# Fitting a nanobody to a dihydrofolate reductase family protein

The starting design is a nanobody that rests its framework and binding loops (CDRs) against a dihydrofolate reductase family protein from Candidatus Dojkabacteria.

Target: MHITLLMAQSANGLICDKNGKEDFLSKENWQIFVDKAKEIGCLIWGRTTYEAVSSWGSGYLKQLIGVRKIILSRSKKLFLPMGFEQAMSVSEAVYNLESAGIDKALVSGGSQTNSAFTQAGLVDELILLVNPVLIGEGKGIFSGLDFEIGLKLEKITTEKNEIIKMVYKVLN

Starting binder: DVQLQESGGGLVQAGGSLRLSCAASGSTISDYQVGWWRQAPGKEREFVARIGRSGTKYLADSVKGRFTISIDSAENTLALQMNRLKPEDTAVYYCFAKRDRLYWGQGTQVTVSS

Modelled complex:
């Protein structure tokens, strides 16, 4: 299975502020994410990211209709609406998807989910959306795990609203 | 396609050592990213260690300094040397290989008694 990690970040590498808010990111980041999720057809989120997007209003999740959605959570009490599936771990998510004949997936947060996939060497491609804003306190793309993994730059483009899109191959 | 078979599991006292082996067949093991995951009773499977295709080694924080991962190209095998074992290292250990997809072994039981 080919796994792409896509994250929007501040110029200094933060994906949210200290309160978990992403208000500093423009709407273009969401559009790029949705387009990629639809292209790939399968999305993996951590529970915190799912809950954050769910709180933004009903229109956001509606744009992901037709995308297979996996929520990572160890909770046995997690209620998920139609069109969502739970996996209790990274290995369970990958096993279930490969068993279903799925050969591509998009991982897009939060920082603990990103770290678990990345440390395990499961991420093949990294897409960074770098926004023209600095955030003093917040969360990075990764948290809680120690690793150092090389990247090869494949492509860099300028998107709307002064977003720089960087595409890397992950050298696992 | 690659097939993986673990061996070397067993019962060991805390502070002891074990060496796990994973024999690969059907393909050359160095063509893959290879490593080990483990699953303790009642817990999810967790990452332990891996070797990338470049030969770079990655270890989980919980095993750094105690575990060493290596490939024997002549024998087409992956090894995990486990030193200073603790009861919390008790788990089924799974070998994995990744290229286009993930391949798993069937697992070998490691039990560390106090």
């Amino acid at each position: 299975m080919h796994i792409t990690l896509l994250m929007a970040q501040s110029a200094n590498g933060l994906i949210c502020d200290k309160n978990g808010k992403e208000d500093f990111l423009s709407k273009e980041n969401w559009q790029i994410f949705v387009d990629k999720a639809k292209e790939i057809g399968c999305l993996i989120w951590g529970r915190t990211t799912y809950e954050a997007v769910s709180s933004w209003g009903s229109g956001y999740l509606k744009q992901l209709i037709g995308v297979r959605k996996i929520i990572l959570s160890r909770s046995k009490k997690l209620f998920l609406p139609m069109g969502f599936e739970q996996a209790m771990s990274v290995s369970e998510a990958v096993y279930n998807l490969e068993s279903a004949g799925i050969d591509k997936a998009l991982v897009s947060g939060g920082s603990q989910t990103n770290s678990a996939f990345t440390q395990a060497g499961l991420v093949d491609e990294l897409i960074l959306l770098v926004n023209p804003v600095l955030i003093g306190e917040g969360k990075g793309i990764f948290s809680g795990l120690d690793f150092e993994i090389g990247l090869k730059l494949e492509k860099i483009t300028t998107e709307k609203n002064e977003i720089i899109k960087m595409v890397y191959k992950v050298l696992n | 396609d690659v097939q993986l078979q673990e061996s070397g599991g067993g019962l060991v006292q805390a502070g002891g050592s074990l060496r796990l082996s994973c024999a690969a067949s059907g393909s050359t093991i160095s063509d893959y990213q290879v490593g080990w995951w483990r699953q303790a009773p009642g817990k999810e499977r967790e990452f332990v260690a891996r070797i990338g295709r470049s030969g770079t080694k990655y270890l989980a924080d919980s095993v750094k300094g105690r575990f060493t991962i290596s490939i024997d190209s002549a024998e087409n095998t992956l090894a995990l040397q486990m030193n200073r074992l603790k009861p919390e290292d008790t788990a089924v250990y799974y070998c994995f290989a990744k290229r286009d997809r993930l391949y798993w072994g069937q697992g070998t039981q490691v039990t560390v008694s106090s």

Numbering is sequential along each chain, not an antibody scheme. The binder's framework residues Trp37 and Phe47 cover target helices around Ser91 and Ala120, while CDR2 lies near target Gln119 and Asn172, and CDR3 near target Met1 and Asp124. All structures and binding outcomes here are computed, not measured in a lab.

## 1. I29L+G52P

Binder Ile29 in CDR1 makes no lasting contact, and Gly52 in CDR2 grazes target Asn172. What do leucine and proline do there?

Computed binding goes down sharply, leaving no reliable pose. Rigid proline may distort CDR2, though neither change is tested alone.

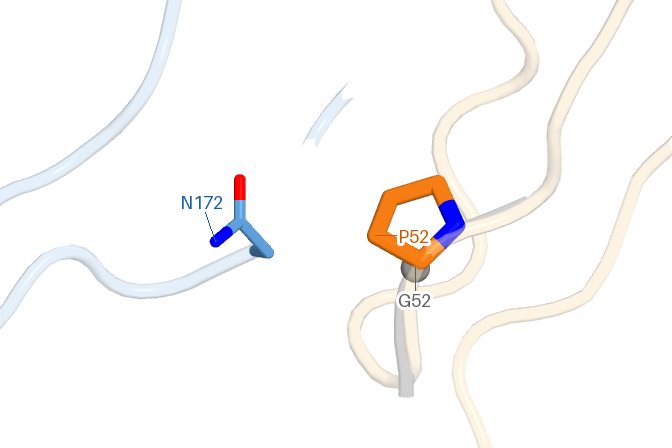
G52P beside target Asn172, with the old residue gray, the new one orange and the target blue. The close-ups each come from a single predicted structure, whose polar contacts are dashed; a bond that most other predictions lack is treated as absent in the text.

## 2. K98Y+L102I

In CDR3, Lys98 touches target Leu122 and forms a salt bridge with Asp124, while binder Leu102 meets target Val94 and Glu98. Can tyrosine and isoleucine take over?

Computed binding drops steeply, and no dependable pose emerges. Losing the positive charge facing target Asp124 is a likely cause.

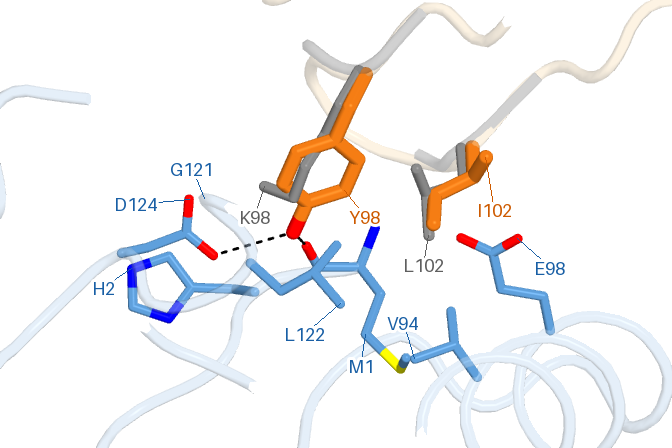
K98Y+L102I with target Val94, Glu98, Leu122 and Asp124.

## 3. Y58N+K98R

Tyr58 in CDR2 leans on target Ile149. What if it becomes asparagine while the salt-bridging Lys98 becomes arginine?

Computed binding goes up, making this the reference, the design that further changes build on. Asn58 touches target Phe147 and hydrogen-bonds to the Glu148 backbone. Arg98 keeps the bridge and adds hydrogen bonds to the target backbone at Met1, Gly121 and Leu122. Arginine's multiple donors plausibly help, although either change could contribute.

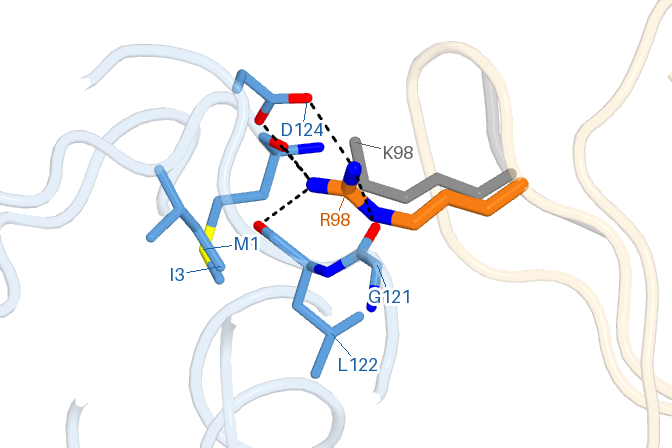
K98R among target Met1, Gly121, Leu122 and Asp124.

## 4. L59S+L102I

Leu59 in CDR2 brushes target Gln119 and Asp146, and binder Leu102 rests against target Val94. How do serine and isoleucine compare?

This pair raises computed binding and joins the reference. Ile102 keeps leucine's contacts, while the Ser59 backbone and binder Asp61 gain hydrogen bonds to target Gln119. Small serine may let this stretch settle closer.

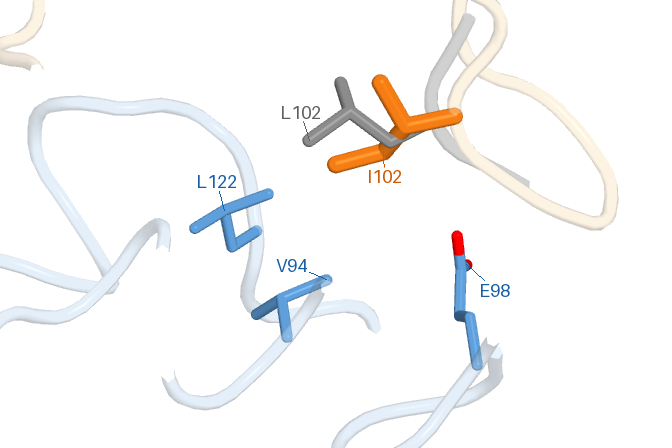
L102I with target Val94, Glu98 and Leu122.

## 5. R50V+S59N

Arg50 in CDR2 covers target Ala120 and Gly121 and, like binder Ser59, hydrogen-bonds to target Gln119. Will valine and asparagine serve?

Computed binding goes down. Asn59 retains the backbone bond, but Val50 hardly reaches the target, suggesting that it is too short.

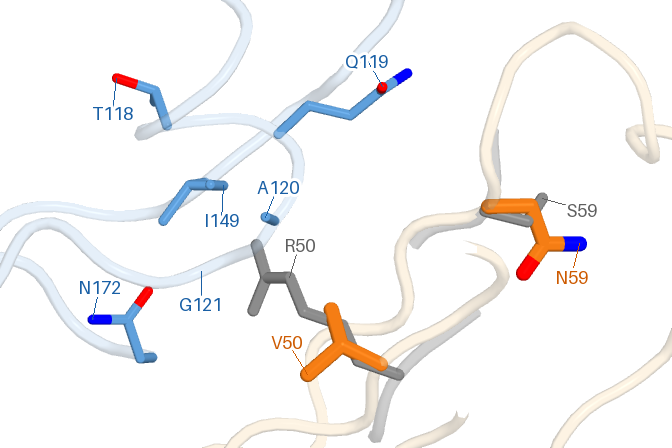
R50V+S59N facing target Gln119, Ala120 and Gly121.

## 6. R50Y+T56G

What about tyrosine for Arg50, over target Ala120 and Gly121, along with glycine for CDR2's Thr56, which skims target Glu148?

Computed binding rises, and both changes enter the reference. Tyr50 spans target Ala120, Gly121 and Asn172, hydrogen-bonding to the last, while Gly56 has no stable contact. Binder Ser54 and Asn58 gain bonds to the target backbone at Asn172 and Gln119, respectively. A flat ring with a polar tip seems suited to covering small residues and reaching beyond them.

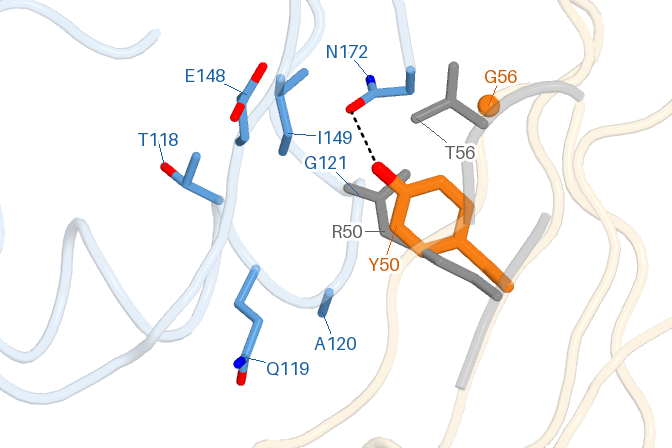
R50Y+T56G with target Ala120, Gly121, Glu148 and Asn172.

## 7. S59Y+D100N

Binder Ser59 and CDR3's Asp100 bond through their backbones to target Gln119 and Met1, respectively. Do their side chains matter?

Apparently at least one does, since computed binding falls. Both bonds survive, and the contacts offer no clear explanation.

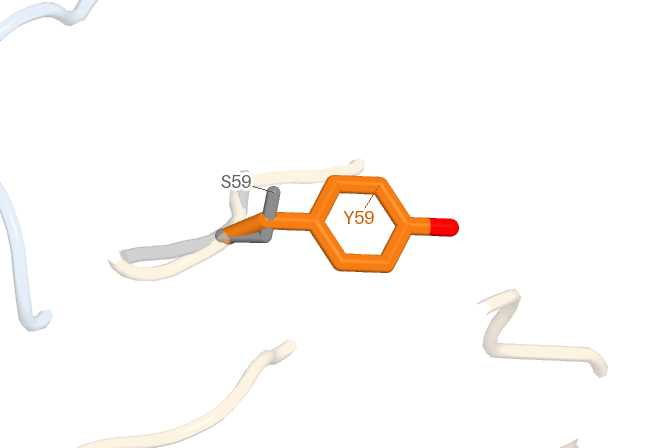
S59Y, with no target residue near enough to draw.

## 8. Y50H+S59T

Binder Tyr50 reaches target Asn172, and Ser59 holds target Gln119. Can histidine and threonine stand in?

The result is a large fall in computed binding. Both new residues merely graze the target, and binder Ser54 and Asn58 lose their hydrogen bonds. The smaller ring may lack the necessary reach.

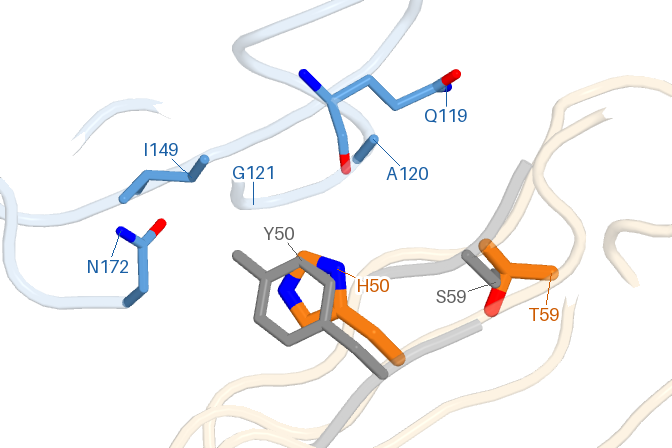
Y50H+S59T near target Gln119, Ala120, Gly121 and Asn172.

## 9. Y50Q+D100N

What happens when amides replace both Tyr50, lying across target Ala120 and Gly121, and Asp100, bonded to target Met1?

Computed binding goes down a long way. Asn100 keeps the backbone bond, but Gln50 makes only glancing contact. Polarity alone probably cannot replace the ring's packing.

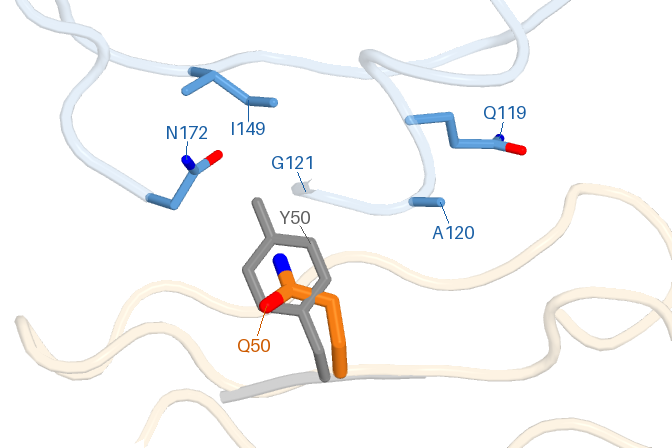
Y50Q beside target Ala120, Gly121 and Asn172.

## 10. Y50L+S59Q

Could leucine cover Tyr50's patch around target Ala120, with glutamine replacing Ser59 beside target Gln119?

Computed binding falls heavily. Leu50 retains only target Ala120, and Gln59 loses the backbone bond. Both losses may count.

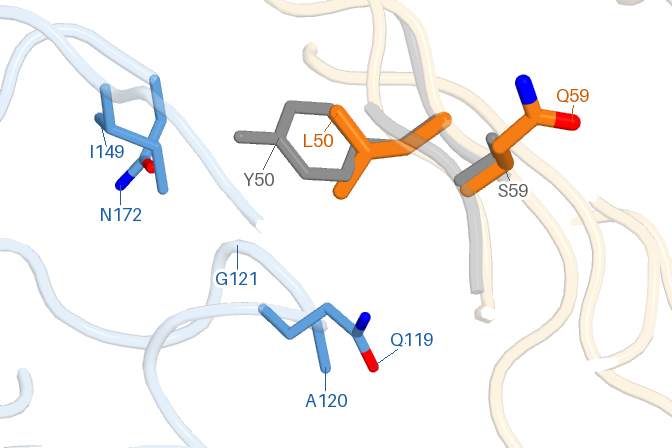
Y50L+S59Q with target Gln119, Ala120 and Asn172.

## 11. Y50L+G52A

Binder Tyr50 bonds to target Asn172, which Gly52 only brushes. How does leucine fare with alanine as its partner?

Computed binding goes down, though less than in the previous trial. Leu50 again touches only target Ala120, but Ala52 now sits against target Asn172, perhaps compensating in part. Keeping Ser59 could also explain the difference.

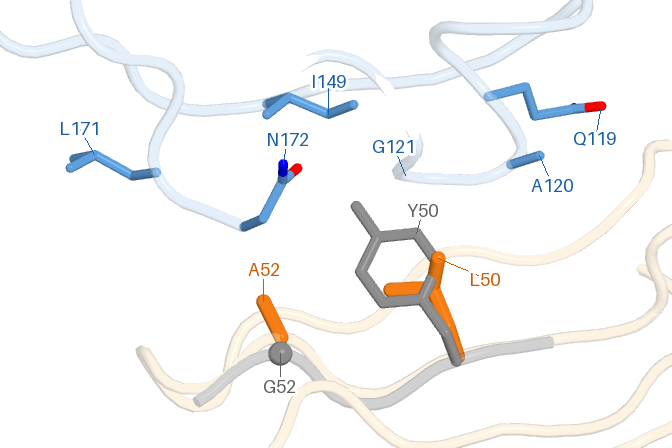
Y50L+G52A near target Ala120, Leu171 and Asn172.

## 12. N58T+I102F

Binder Asn58 bonds to the backbone of target Gln119, and the Ile102 backbone to target Glu98. What do threonine and phenylalanine bring?

They send computed binding sharply down. Phe102 presses against target Val94, Glu98 and Leu122, while Thr58 touches target Gln119 without the bond. The added packing seemingly cannot offset hydrogen bonds lost here and at binder Glu44 and Ser54.

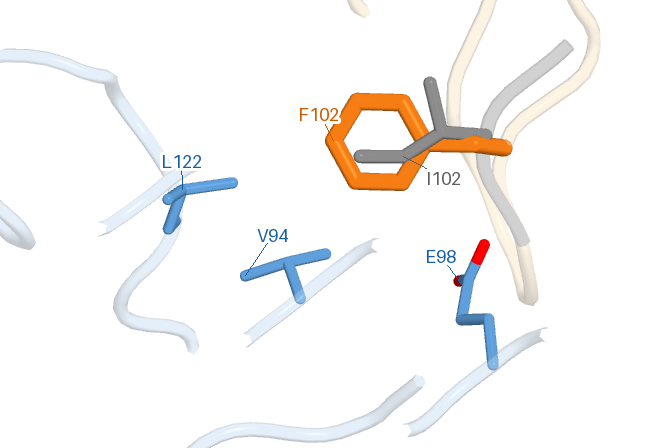
I102F with target Val94, Glu98 and Leu122.

## 13. R98Y+I102Y

Binder Arg98 pairs with target Asp124 and nearby backbone, while Ile102 bonds to target Glu98. Does CDR3 accept two tyrosines?

Computed binding plunges, with no trustworthy pose. As in trial 2, tyrosine at binder position 98 cannot form the salt bridge, a plausible shared cause.

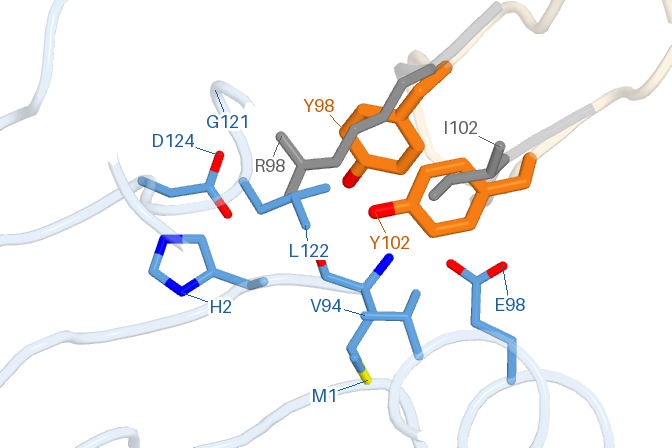
R98Y+I102Y laid onto the reference's pose, with target Met1, Glu98, Leu122 and Asp124.

## 14. S54K+N58L

In CDR2, Ser54 and Asn58 bond to the target backbone at Asn172 and Gln119. What follows from lysine and leucine?

A steep drop in computed binding follows, and the pose is uncertain. Leucine's side chain cannot hydrogen-bond, and lysine may be too long.

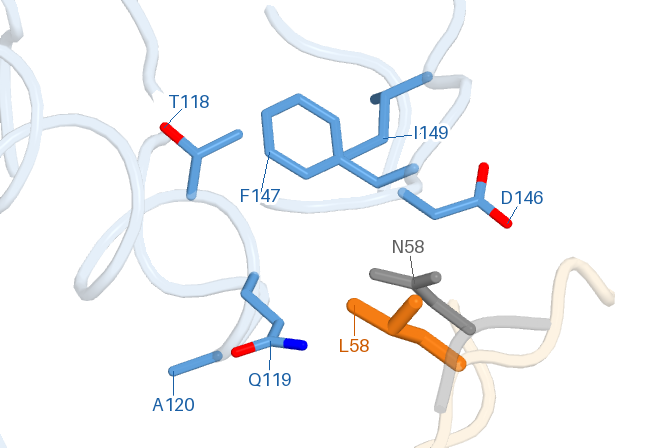
N58L among target Gln119, Phe147 and Ile149.

## 15. R53L+D100E

Arg53 in CDR2 skims target Asn172, and Asp100 pairs backbone to backbone with target Met1. Do leucine and glutamate alter anything?

Computed binding stays about level, so the reference stands. Leu53 remains peripheral and Glu100 keeps the bond, suggesting that both substitutions are tolerated.

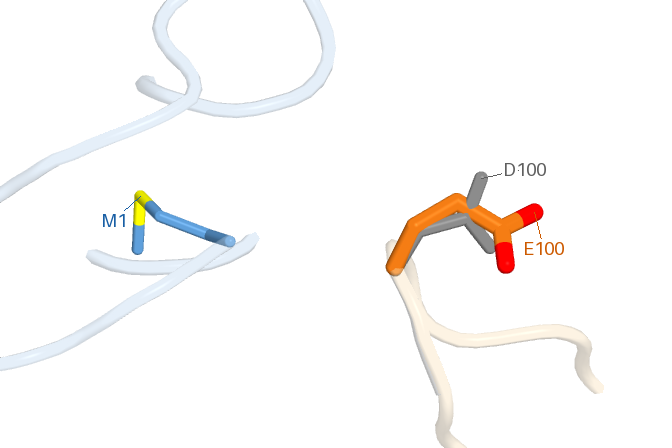
D100E beside target Met1.

## What this target wants

The best design comes from trial 6 and carries R50Y+T56G+Y58N+L59S+K98R+L102I, with computed binding far above that of the start.

Final binder: DVQLQESGGGLVQAGGSLRLSCAASGSTISDYQVGWWRQAPGKEREFVAYIGRSGGKNSADSVKGRFTISIDSAENTLALQMNRLKPEDTAVYYCFARRDRIYWGQGTQVTVSS

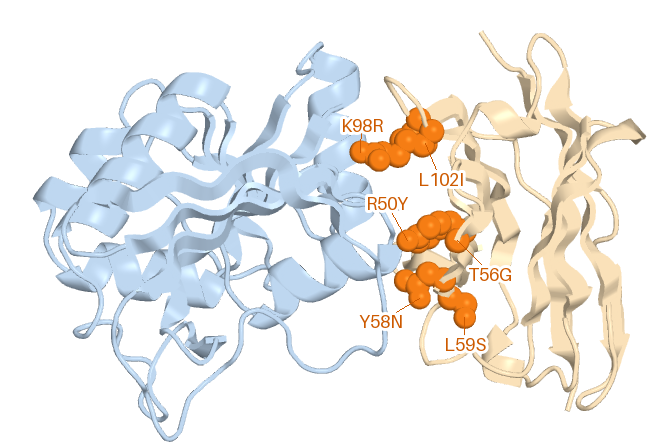
The final complex, with the target pale blue, the binder pale orange and the changed side chains as orange spheres.

The predictions favor a binder that hydrogen-bonds to the target's exposed backbone around an aromatic patch. Binder Trp37 and Phe47, never varied, supply that patch together with Tyr50, whose ring covers target Ala120 and Gly121 and reaches Asn172. Arginine at binder position 98 both pairs with target Asp124 and grips nearby backbone. In CDR2, the favored design has small polar residues, Ser54, Asn58 and Ser59, facing target Asn172 and Gln119.

The predictions argue against smaller side chains at binder position 50, tyrosine at 98, aromatics at 102, proline at 52, bulkier replacements for Ser59 and losing the hydrogen bond at 58. Because every trial pairs two changes, these single-position preferences remain inferences.